The starting design is a 64-residue minibinder directed at 6-carboxy-5,6,7,8-tetrahydropterin synthase from a Planctomycetota bacterium. Every structure and outcome here reflects a computational prediction, not a laboratory measurement.

Target sequence: MVEIVHREEFSSAHRLVSASLTDEENRALYGPCYSLHGHNYAVEVTVRGPVRAETGMVMDLNRLMALMQEHIVSEVDHKYLNDDVPYLEGVITTAENLAIAFWRRLHPHIAAFEPCLLHRIRVYESRLNFADYHGPTAG

Starting design: GEFEVLIYDKKTKKFEKLILDEKELEKLIKEDFGKDDIEELLEKSYVQYKKYILILIKGDDKYF

Predicted starting complex, target first:
């Protein structure tokens, strides 16, 4: 089995807000992140599968790139995440939750490329840190 | 050093991204956002003037 990775970058504005908390509680919990600000994000998608004998590929990277553009990047790039992204409605837009949301968006489309599988979503809010999501726990 | 910012137009709901040195940022703030200096932007991470919001992109060398 071989893993292949494609990386995309996007820039978005957001604020961290919990709807279950008061203004004062949000300010205490999130500090400066409660104020409107932006990030230069990166998202890395890892797919895993056998190298196909007929093509020499796990999956066509051009297809992976196109799926990421259509289902992730175009919907978040140059957007206000709190209001302008329907599938993020009600989501506290941490790197962790973005990784989970992006997995949910992309997983059905990767499933069409059996036997390769979506393996990991990695979201960077900066070059210094990231969140990894490997999908829901399998039984 | 360098600053990266998003300019949001509230009327069109469109963003632009700019990369500016401090001098360019000071000029933008004074001429287009009606402020004397960049202190409010650095403190709050955004400033608003008329239909525009100028939003600071968080840098790599400092956690917000």
């Amino acid at each position: 089995m071989v893993e292949i990775v494609h990386r995309e970058e996007f820039s978005s504005a957001h604020r961290l807000v919990s709807a279950s908390l008061t203004d004062e509680e949000n300010r205490a919990l999130y500090g400066p992140c409660y104020s409107l600000h932006g990030h230069n994000y990166a998202v890395e998608v890892t797919v895993r599968g056998p190298v196909r004998a007929e093509t020499g590929m796990v999956m066509d990277l051009n297809r992976l790139m196109a799926l990421m553009q259509e289902h992730i990047v175009s919907e978040v790039d140059h957007k206000y995440l709190n209001d302008d992204v329907p599938y993020l409605e009600g989501v506290i837009t941490t790197a962790e939750n973005l990784a989970i949301a992006f997995w949910r968006r992309l997983h059905p489309h990767i499933a069409a490329f059996e036997p390769c599988l979506l393996h990991r979503i990695r979201v960077y809010e900066s070059r210094l840190n990231f969140a990894d999501y490997h999908g829901p726990t399998a039984g | 050093g360098e600053f990266e910012v998003l300019i949001y137009d509230k009327k069109t709901k469109k963003f632009e991204k700019l990369i500016l040195d401090e001098k360019e940022l000071e000029k933008l703030i004074k001429e287009d956002f009606g402020k004397d200096d960049i202190e409010e932007l650095l403190e709050k991470s955004y400033v608003q003037y008329k239909k525009y919001i100028l939003i600071l992109i968080k840098g790599d060398d400092k956690y917000f």

The backbones of binder Leu56 and Lys58 hydrogen-bond to that of target Gly38. Alongside, binder Ile55 covers target Ala13, Leu36 and His37, and binder Ile57 lies along target Gly38, His39 and Asn40. The binder's first two strands present Glu4, Leu6, Phe15 and Lys17 to a surface that includes target Ser11 to Ala13, Asn40 and the His78 to Tyr80 loop. Below, residues belong to the binder unless marked as the target's, and each mutant is made from the best design so far, the incumbent.

## Mutant 1: positions 17 and 64

With Lys17 to Thr and Phe64 to Ile in place, predicted binding falls sharply. Lys17, on the second strand, hydrogen-bonds to target Ser11 and Asn40. Threonine, presumably too short to reach them, bonds to target His78 instead. At the C terminus, isoleucine loses the phenylalanine's contact with target Cys33. Leu6 also leaves target Ser12, and Asp60 loses its bond to the backbone of target Arg127. This pair does not show which mutation costs more.

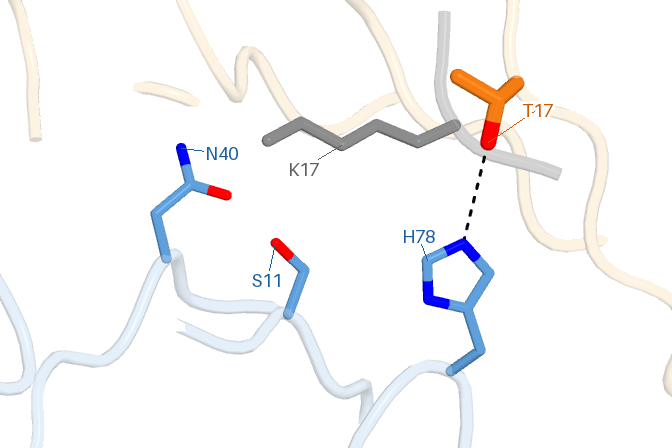
Lys17 to Thr, with the old side chain in gray, the new one in orange and target Ser11, Asn40 and His78 in blue. Each close-up shows one of several predicted models, with close polar atoms joined by dashes; the text counts only contacts that most of the models share.

## Mutant 2: positions 55 and 57

Modelled binding after Ile55 to Val and Ile57 to His is far worse than that of the incumbent. The mutant cannot be placed reliably, so its contacts are unknown. Both isoleucines rest on the target's Leu36 to Asn40 segment, and shortening one while making the other polar may undo the packing around the backbone pairing.

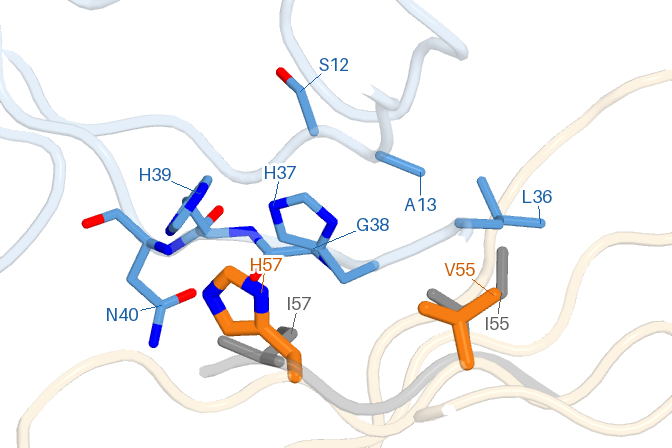
Ile55 to Val and Ile57 to His, laid onto the earlier pose beside target Ala13 and Leu36 to Asn40.

## Mutant 3: position 4

Glu4 to Asn makes predicted binding stronger, and the mutant becomes the incumbent. Both residues hydrogen-bond from the first strand to target Asn40, so the contacts alone do not explain the gain. A neutral amide may be easier than a carboxylate to withdraw from water beside this uncharged partner.

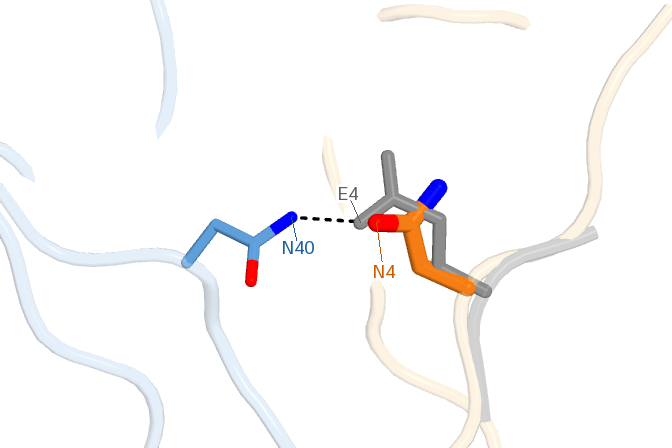
Glu4 to Asn beside target Asn40.

## Mutant 4: positions 6 and 57

Computed against the incumbent, Leu6 to Val with Ile57 to Met is negative for binding. The shorter valine gives up the leucine's hold on target Ser12 and Ala13, while methionine keeps target Gly38 and His39 but not Asn40. Asn4 also loses its bond to target Asn40, and Phe15 leaves target Tyr80. Tyr8 and Lys13 gain contacts around target Tyr80 and Asp84, apparently without making up the difference.

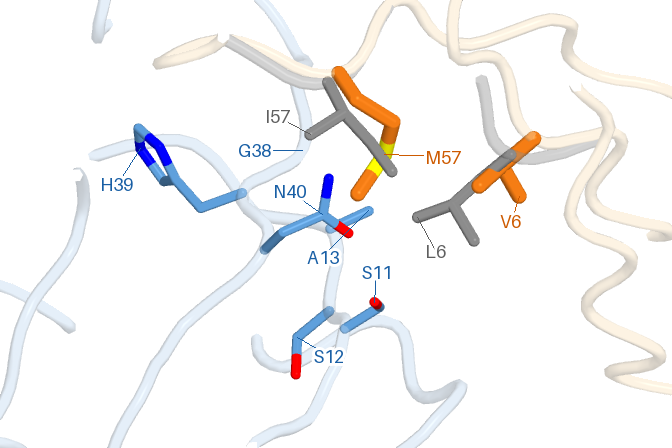
Leu6 to Val and Ile57 to Met, with target Ser11 to Ala13 and Gly38 to Asn40.

## Mutant 5: position 17

If Lys17 were changed to Ser, binding would be expected to suffer. Like threonine, serine turns to target His78, touching it and forming a hydrogen bond, and abandons target Ser11 and Asn40. This single mutation suggests that the lysine's reach matters and that the new bond is a poor substitute.

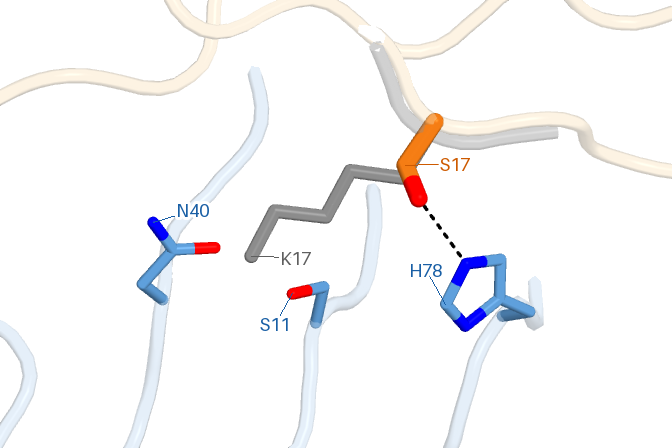
Lys17 to Ser among target Ser11, Asn40 and His78.

## Mutant 6: positions 16 and 17

Predicted affinity for Glu16 to Pro with Lys17 to Arg shows a large decline from the incumbent. Glu16 only grazes target His78, and proline makes no lasting contact. Arginine merely brushes that histidine and lacks the lysine's hydrogen bonds. Asn4 loses target Asn40, although Lys58 gains a backbone bond to target His39. Positive charge alone seems insufficient at position 17, but proline, which has no backbone NH, may also distort the strand.

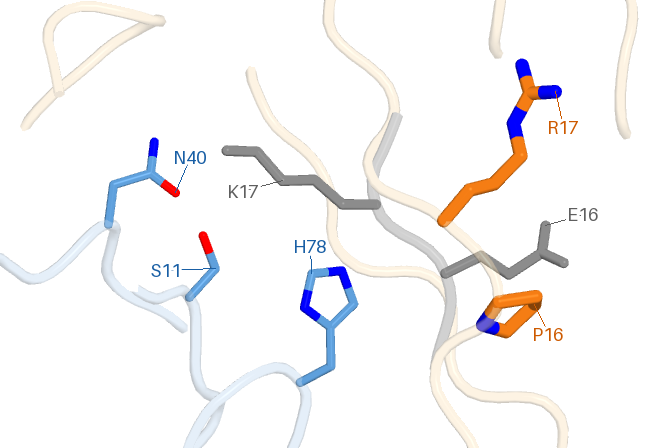
Glu16 to Pro and Lys17 to Arg, with target Ser11, Asn40 and His78.

## Mutant 7: positions 15 and 56

With Phe15 to Tyr and Leu56 to Phe in place, computed binding drops steeply. Phe15 nestles against target Ala13, His78, Lys79 and Tyr80, of which tyrosine retains only His78 and Lys79. Position 56 keeps its backbone bond to target Gly38. The added hydroxyl may fit poorly, or the larger ring at 56 may disturb the binder itself; the two effects are not separated.

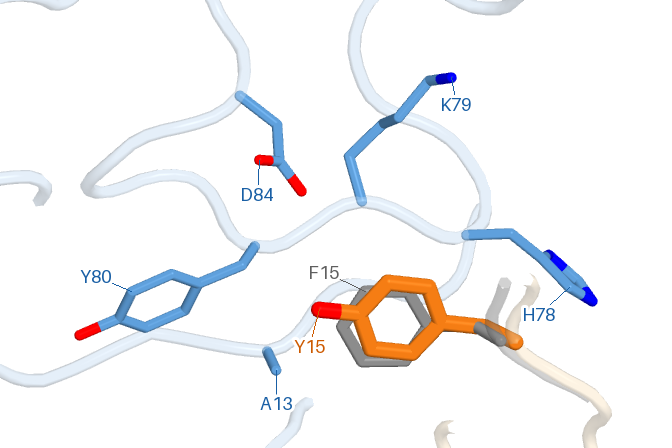
Phe15 to Tyr, with target Ala13, His78, Lys79 and Tyr80.

## Mutant 8: position 58

Predicted binding after Lys58 to Ser is on par with that of the incumbent, which is retained. Serine loses the lysine's contact with target His37 but preserves the backbone bond to target Gly38. This loop position appears to contribute mainly through its main chain.

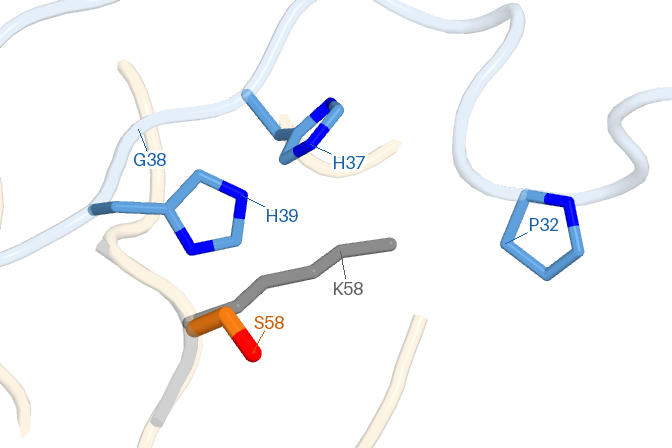
Lys58 to Ser near target Pro32, His37, Gly38 and His39.

## Mutant 9: positions 44 and 46

Lys44 to Ile with Tyr46 to Phe makes modelled binding much weaker, and no dependable bound arrangement emerges. In the incumbent, Lys44 on the second helix makes a backbone hydrogen bond to target Ser35, and Tyr46 on the third strand leans on target Leu36. Both mutations remove polar groups, which might alter the local fold, but the old contacts do not explain so large a loss.

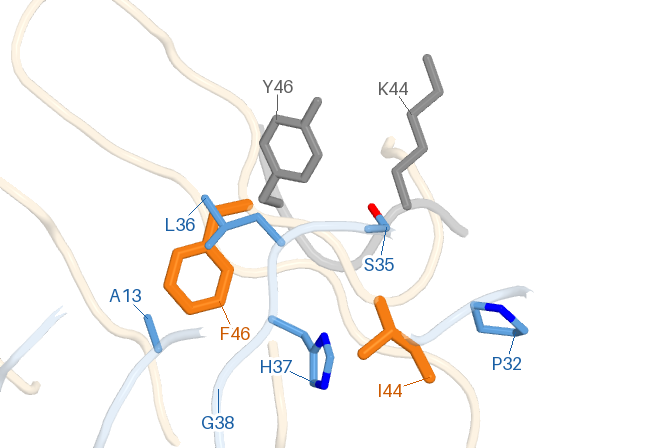
Lys44 to Ile and Tyr46 to Phe, laid onto the earlier pose near target Ser35, Leu36 and His37.

## Mutant 10: position 57

If Ile57 were changed to Tyr, binding would be expected to be severely compromised. The mutant has no trustworthy placement on the target. Isoleucine sits against target Gly38 to Asn40, between the binder residues that pair with the target backbone, and a bulky ring there could hold the main chains apart.

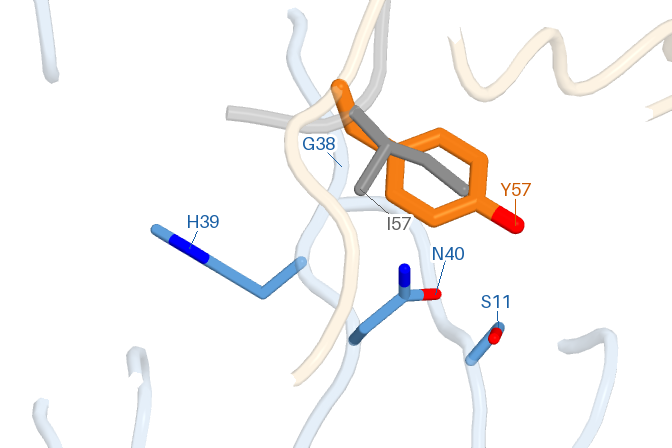
Ile57 to Tyr, laid onto the earlier pose beside target Ser11 and Gly38 to Asn40.

## Mutant 11: positions 15 and 64

Predicted affinity for Phe15 to Met with Phe64 to Arg improves on the incumbent, and both mutations are carried forward. The flexible methionine releases target Ala13 but stays against target His78, Lys79 and Tyr80. Nearby, Tyr8 now meets target Tyr80 and hydrogen-bonds to target Asp84, which binder Lys13 also touches.

Phe64 has no persistent contact in the outgoing incumbent. Arg64 forms salt bridges with target Glu96 and Glu125, makes backbone hydrogen bonds to target His14 and His37, and rests against target Cys33. A cation suits this acidic patch, but this mutant alone cannot assign the gain to either mutation.

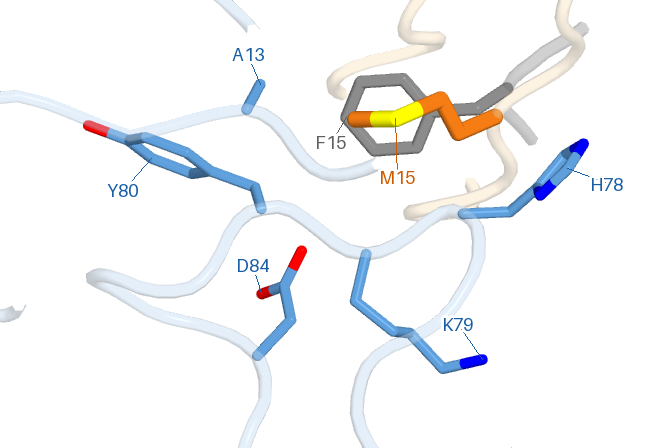
Phe15 to Met, with target Ala13, His78 to Tyr80 and Asp84.

## Mutant 12: positions 56 and 57

Computed against the incumbent, Leu56 to Gln with Ile57 to Val is unfavorable for binding. Glutamine maintains the backbone bond to target Gly38, and valine meets the same residues as isoleucine. Elsewhere, Asn4 loses its bond to target Asn40, while Asp61 gains contact with target Leu128. The contacts at the mutated positions offer no explanation.

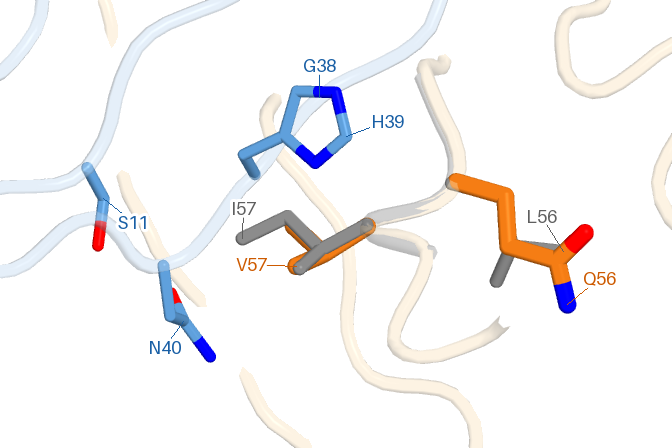
Leu56 to Gln and Ile57 to Val, with target Ser11 and Gly38 to Asn40.

## Mutant 13: position 62

With Lys62 to Val in place, predicted binding stays level, and the incumbent stands. This loop residue trades a glancing contact with target Cys33 for equally faint ones with target Leu128 and Asn129. Tyr63 gains contacts with target Pro32, Cys33 and His39, suggesting that the tail can rearrange with little net effect.

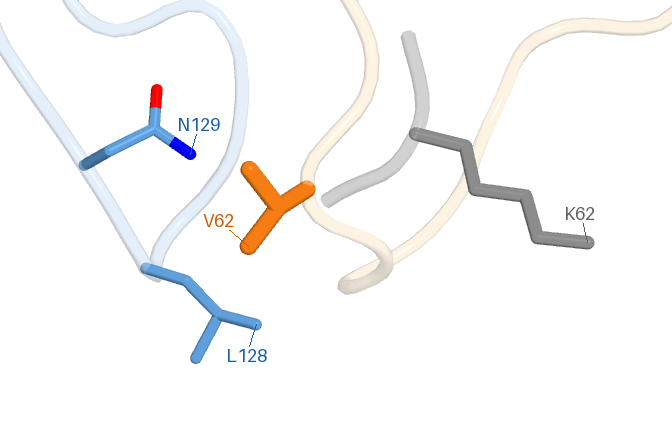
Lys62 to Val near target Leu128 and Asn129, with the old binder laid onto the new pose.

## Mutant 14: position 57

Modelled binding after Ile57 to Val alone is about equal to that of the incumbent, so isoleucine stays. Valine, also nonpolar and beta-branched, still lies along target Gly38 to Asn40. The loss in mutant 12 therefore points to Leu56 to Gln, alone or in combination with the valine, perhaps because leucine helps support the binder's fourth strand.

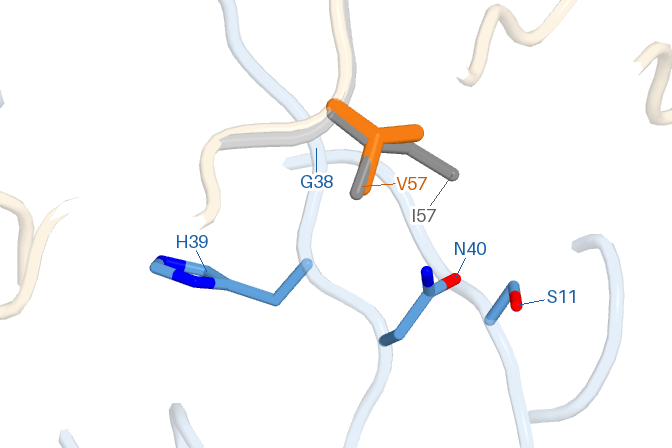
Ile57 to Val beside target Ser11 and Gly38 to Asn40.

## Mutant 15: position 6

Leu6 to Ile makes predicted binding weaker. Isoleucine only skims target Ser12 and Ala13, where leucine sits closely, and Lys17 loses a contact that it makes with target His78 in the incumbent. Because the two residues are isomers, shape is the likely cause. Branching next to the backbone seems to limit reach, consistent with the valine in mutant 4.

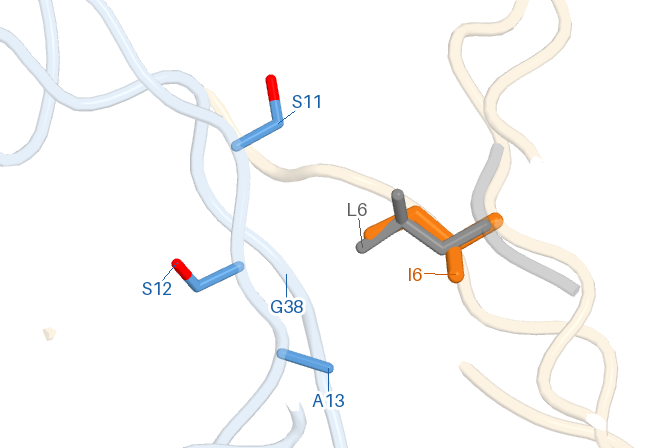
Leu6 to Ile, with target Ser11 to Ala13 and Gly38.

## Mutant 16: position 57

The computed outcome of Ile57 to Gln, relative to the incumbent, is negative for binding. Glutamine touches target Gly38 and hydrogen-bonds to target Asn40 and the target His39 backbone, and binder Lys58 and Tyr63 gain contacts too. However, packing at position 57 shrinks, and Asn4 loses its bond to target Asn40. The new polar bonds may not repay these losses and the cost of burying an amide.

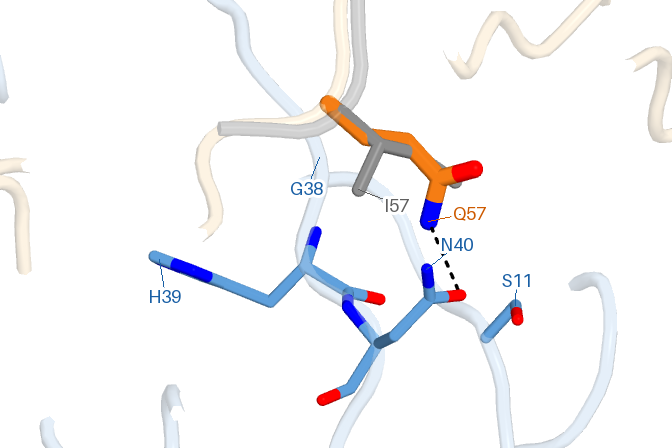
Ile57 to Gln against target Gly38, His39 and Asn40.

## Mutant 17: position 64

If Arg64 were returned to Phe, binding would be expected to remain much the same; the incumbent keeps arginine. Phenylalanine makes no stable contact, so the salt bridges with target Glu96 and Glu125 disappear. Tyr63 leaves target His37, while Asp60 engages target Arg127, possibly in compensation. Since Met15 is still present, it is the likelier source of the gain in mutant 11.

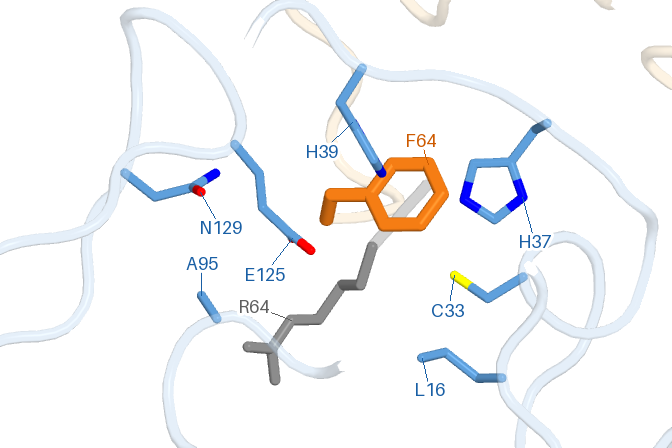
Arg64 to Phe among target Cys33, His37, His39 and Glu125.

## Mutant 18: positions 4 and 64

Predicted affinity for Asn4 to Gln with Arg64 to Phe shows no clear departure from the incumbent, and neither mutation is kept. Glutamine preserves the hydrogen bond to target Asn40, suggesting that either neutral amide serves. The arginine's contacts again vanish, Tyr63 leaves target Pro32 and His37, and Asp60 settles against target Arg127.

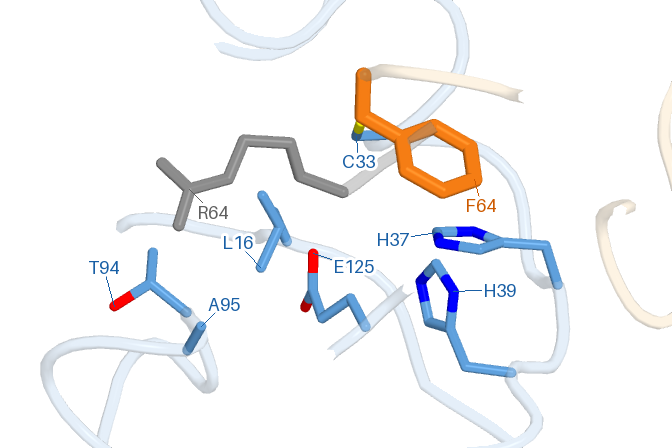
Arg64 to Phe, with target Cys33, His37, Thr94, Ala95 and Glu125.

## Mutant 19: positions 9 and 58

With Asp9 to Asn and Lys58 to Arg in place, predicted binding rises, and both mutations are adopted. Position 9, on the first strand, has no sustained target contact in either form. Arg58 keeps the pairing with target Gly38 and exchanges contact with target His37 for a backbone hydrogen bond to target His39. That bond may help, although it also appears in mutants 6 and 16, and removing the charge at position 9 could act indirectly. Neither mutation can be credited alone.

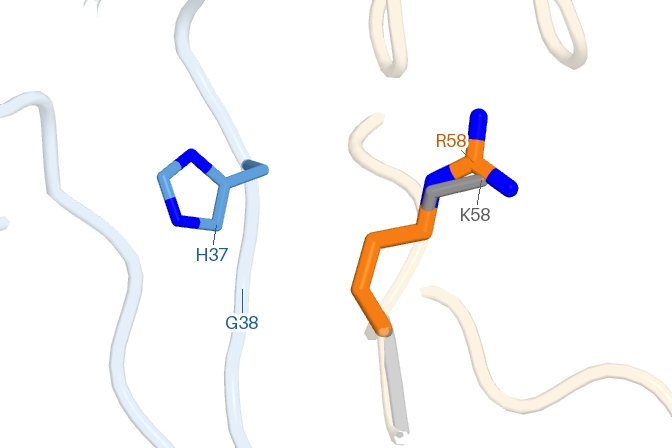
Lys58 to Arg beside target His37 and Gly38.

## The resulting design

The best design overall is mutant 19, which carries Glu4 to Asn, Asp9 to Asn, Phe15 to Met, Lys58 to Arg and Phe64 to Arg. It is predicted to bind far better than the starting design, and its interface is modelled with confidence.

Final sequence: GEFNVLIYNKKTKKMEKLILDEKELEKLIKEDFGKDDIEELLEKSYVQYKKYILILIRGDDKYR

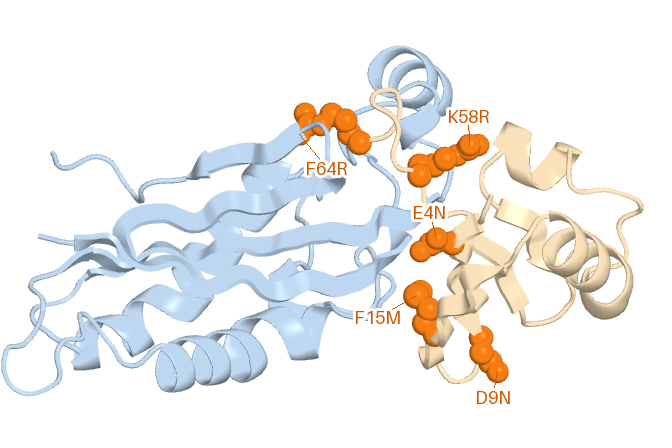
The final complex, with the target in pale blue, the binder in pale orange and side chains that differ from the start as orange spheres.

## What the target favors

The predictions favor a binder that pairs its backbone at positions 56 and 58 with target Gly38 and flanks that pairing with compact nonpolar side chains. Position 57 suits isoleucine or valine, and Ile55 and Leu56 are best retained, although they were changed only in pairs. On the first two strands, the preferences are leucine at 6 against target Ser12 and Ala13, lysine at 17 reaching target Ser11 and Asn40, and a neutral amide at 4 for the same asparagine. Methionine at 15 appears to suit the target's His78 to Tyr80 loop, with binder Tyr8 and Lys13 engaging target Asp84. The side chains at 58, 62 and 64 are more tolerant, and even the Arg64 salt bridges appear dispensable.

The predictions disfavor tyrosine or glutamine at 57, beta-branching at 6 and short side chains at 17. Proline at 16 with arginine at 17, tyrosine at 15 with phenylalanine at 56, and removal of the polar groups at 44 and 46 each fare very poorly as pairs. Against this target, preserving close fit and the hydrogen bonds around its Asn40 appears to matter more than adding contacts at the edges.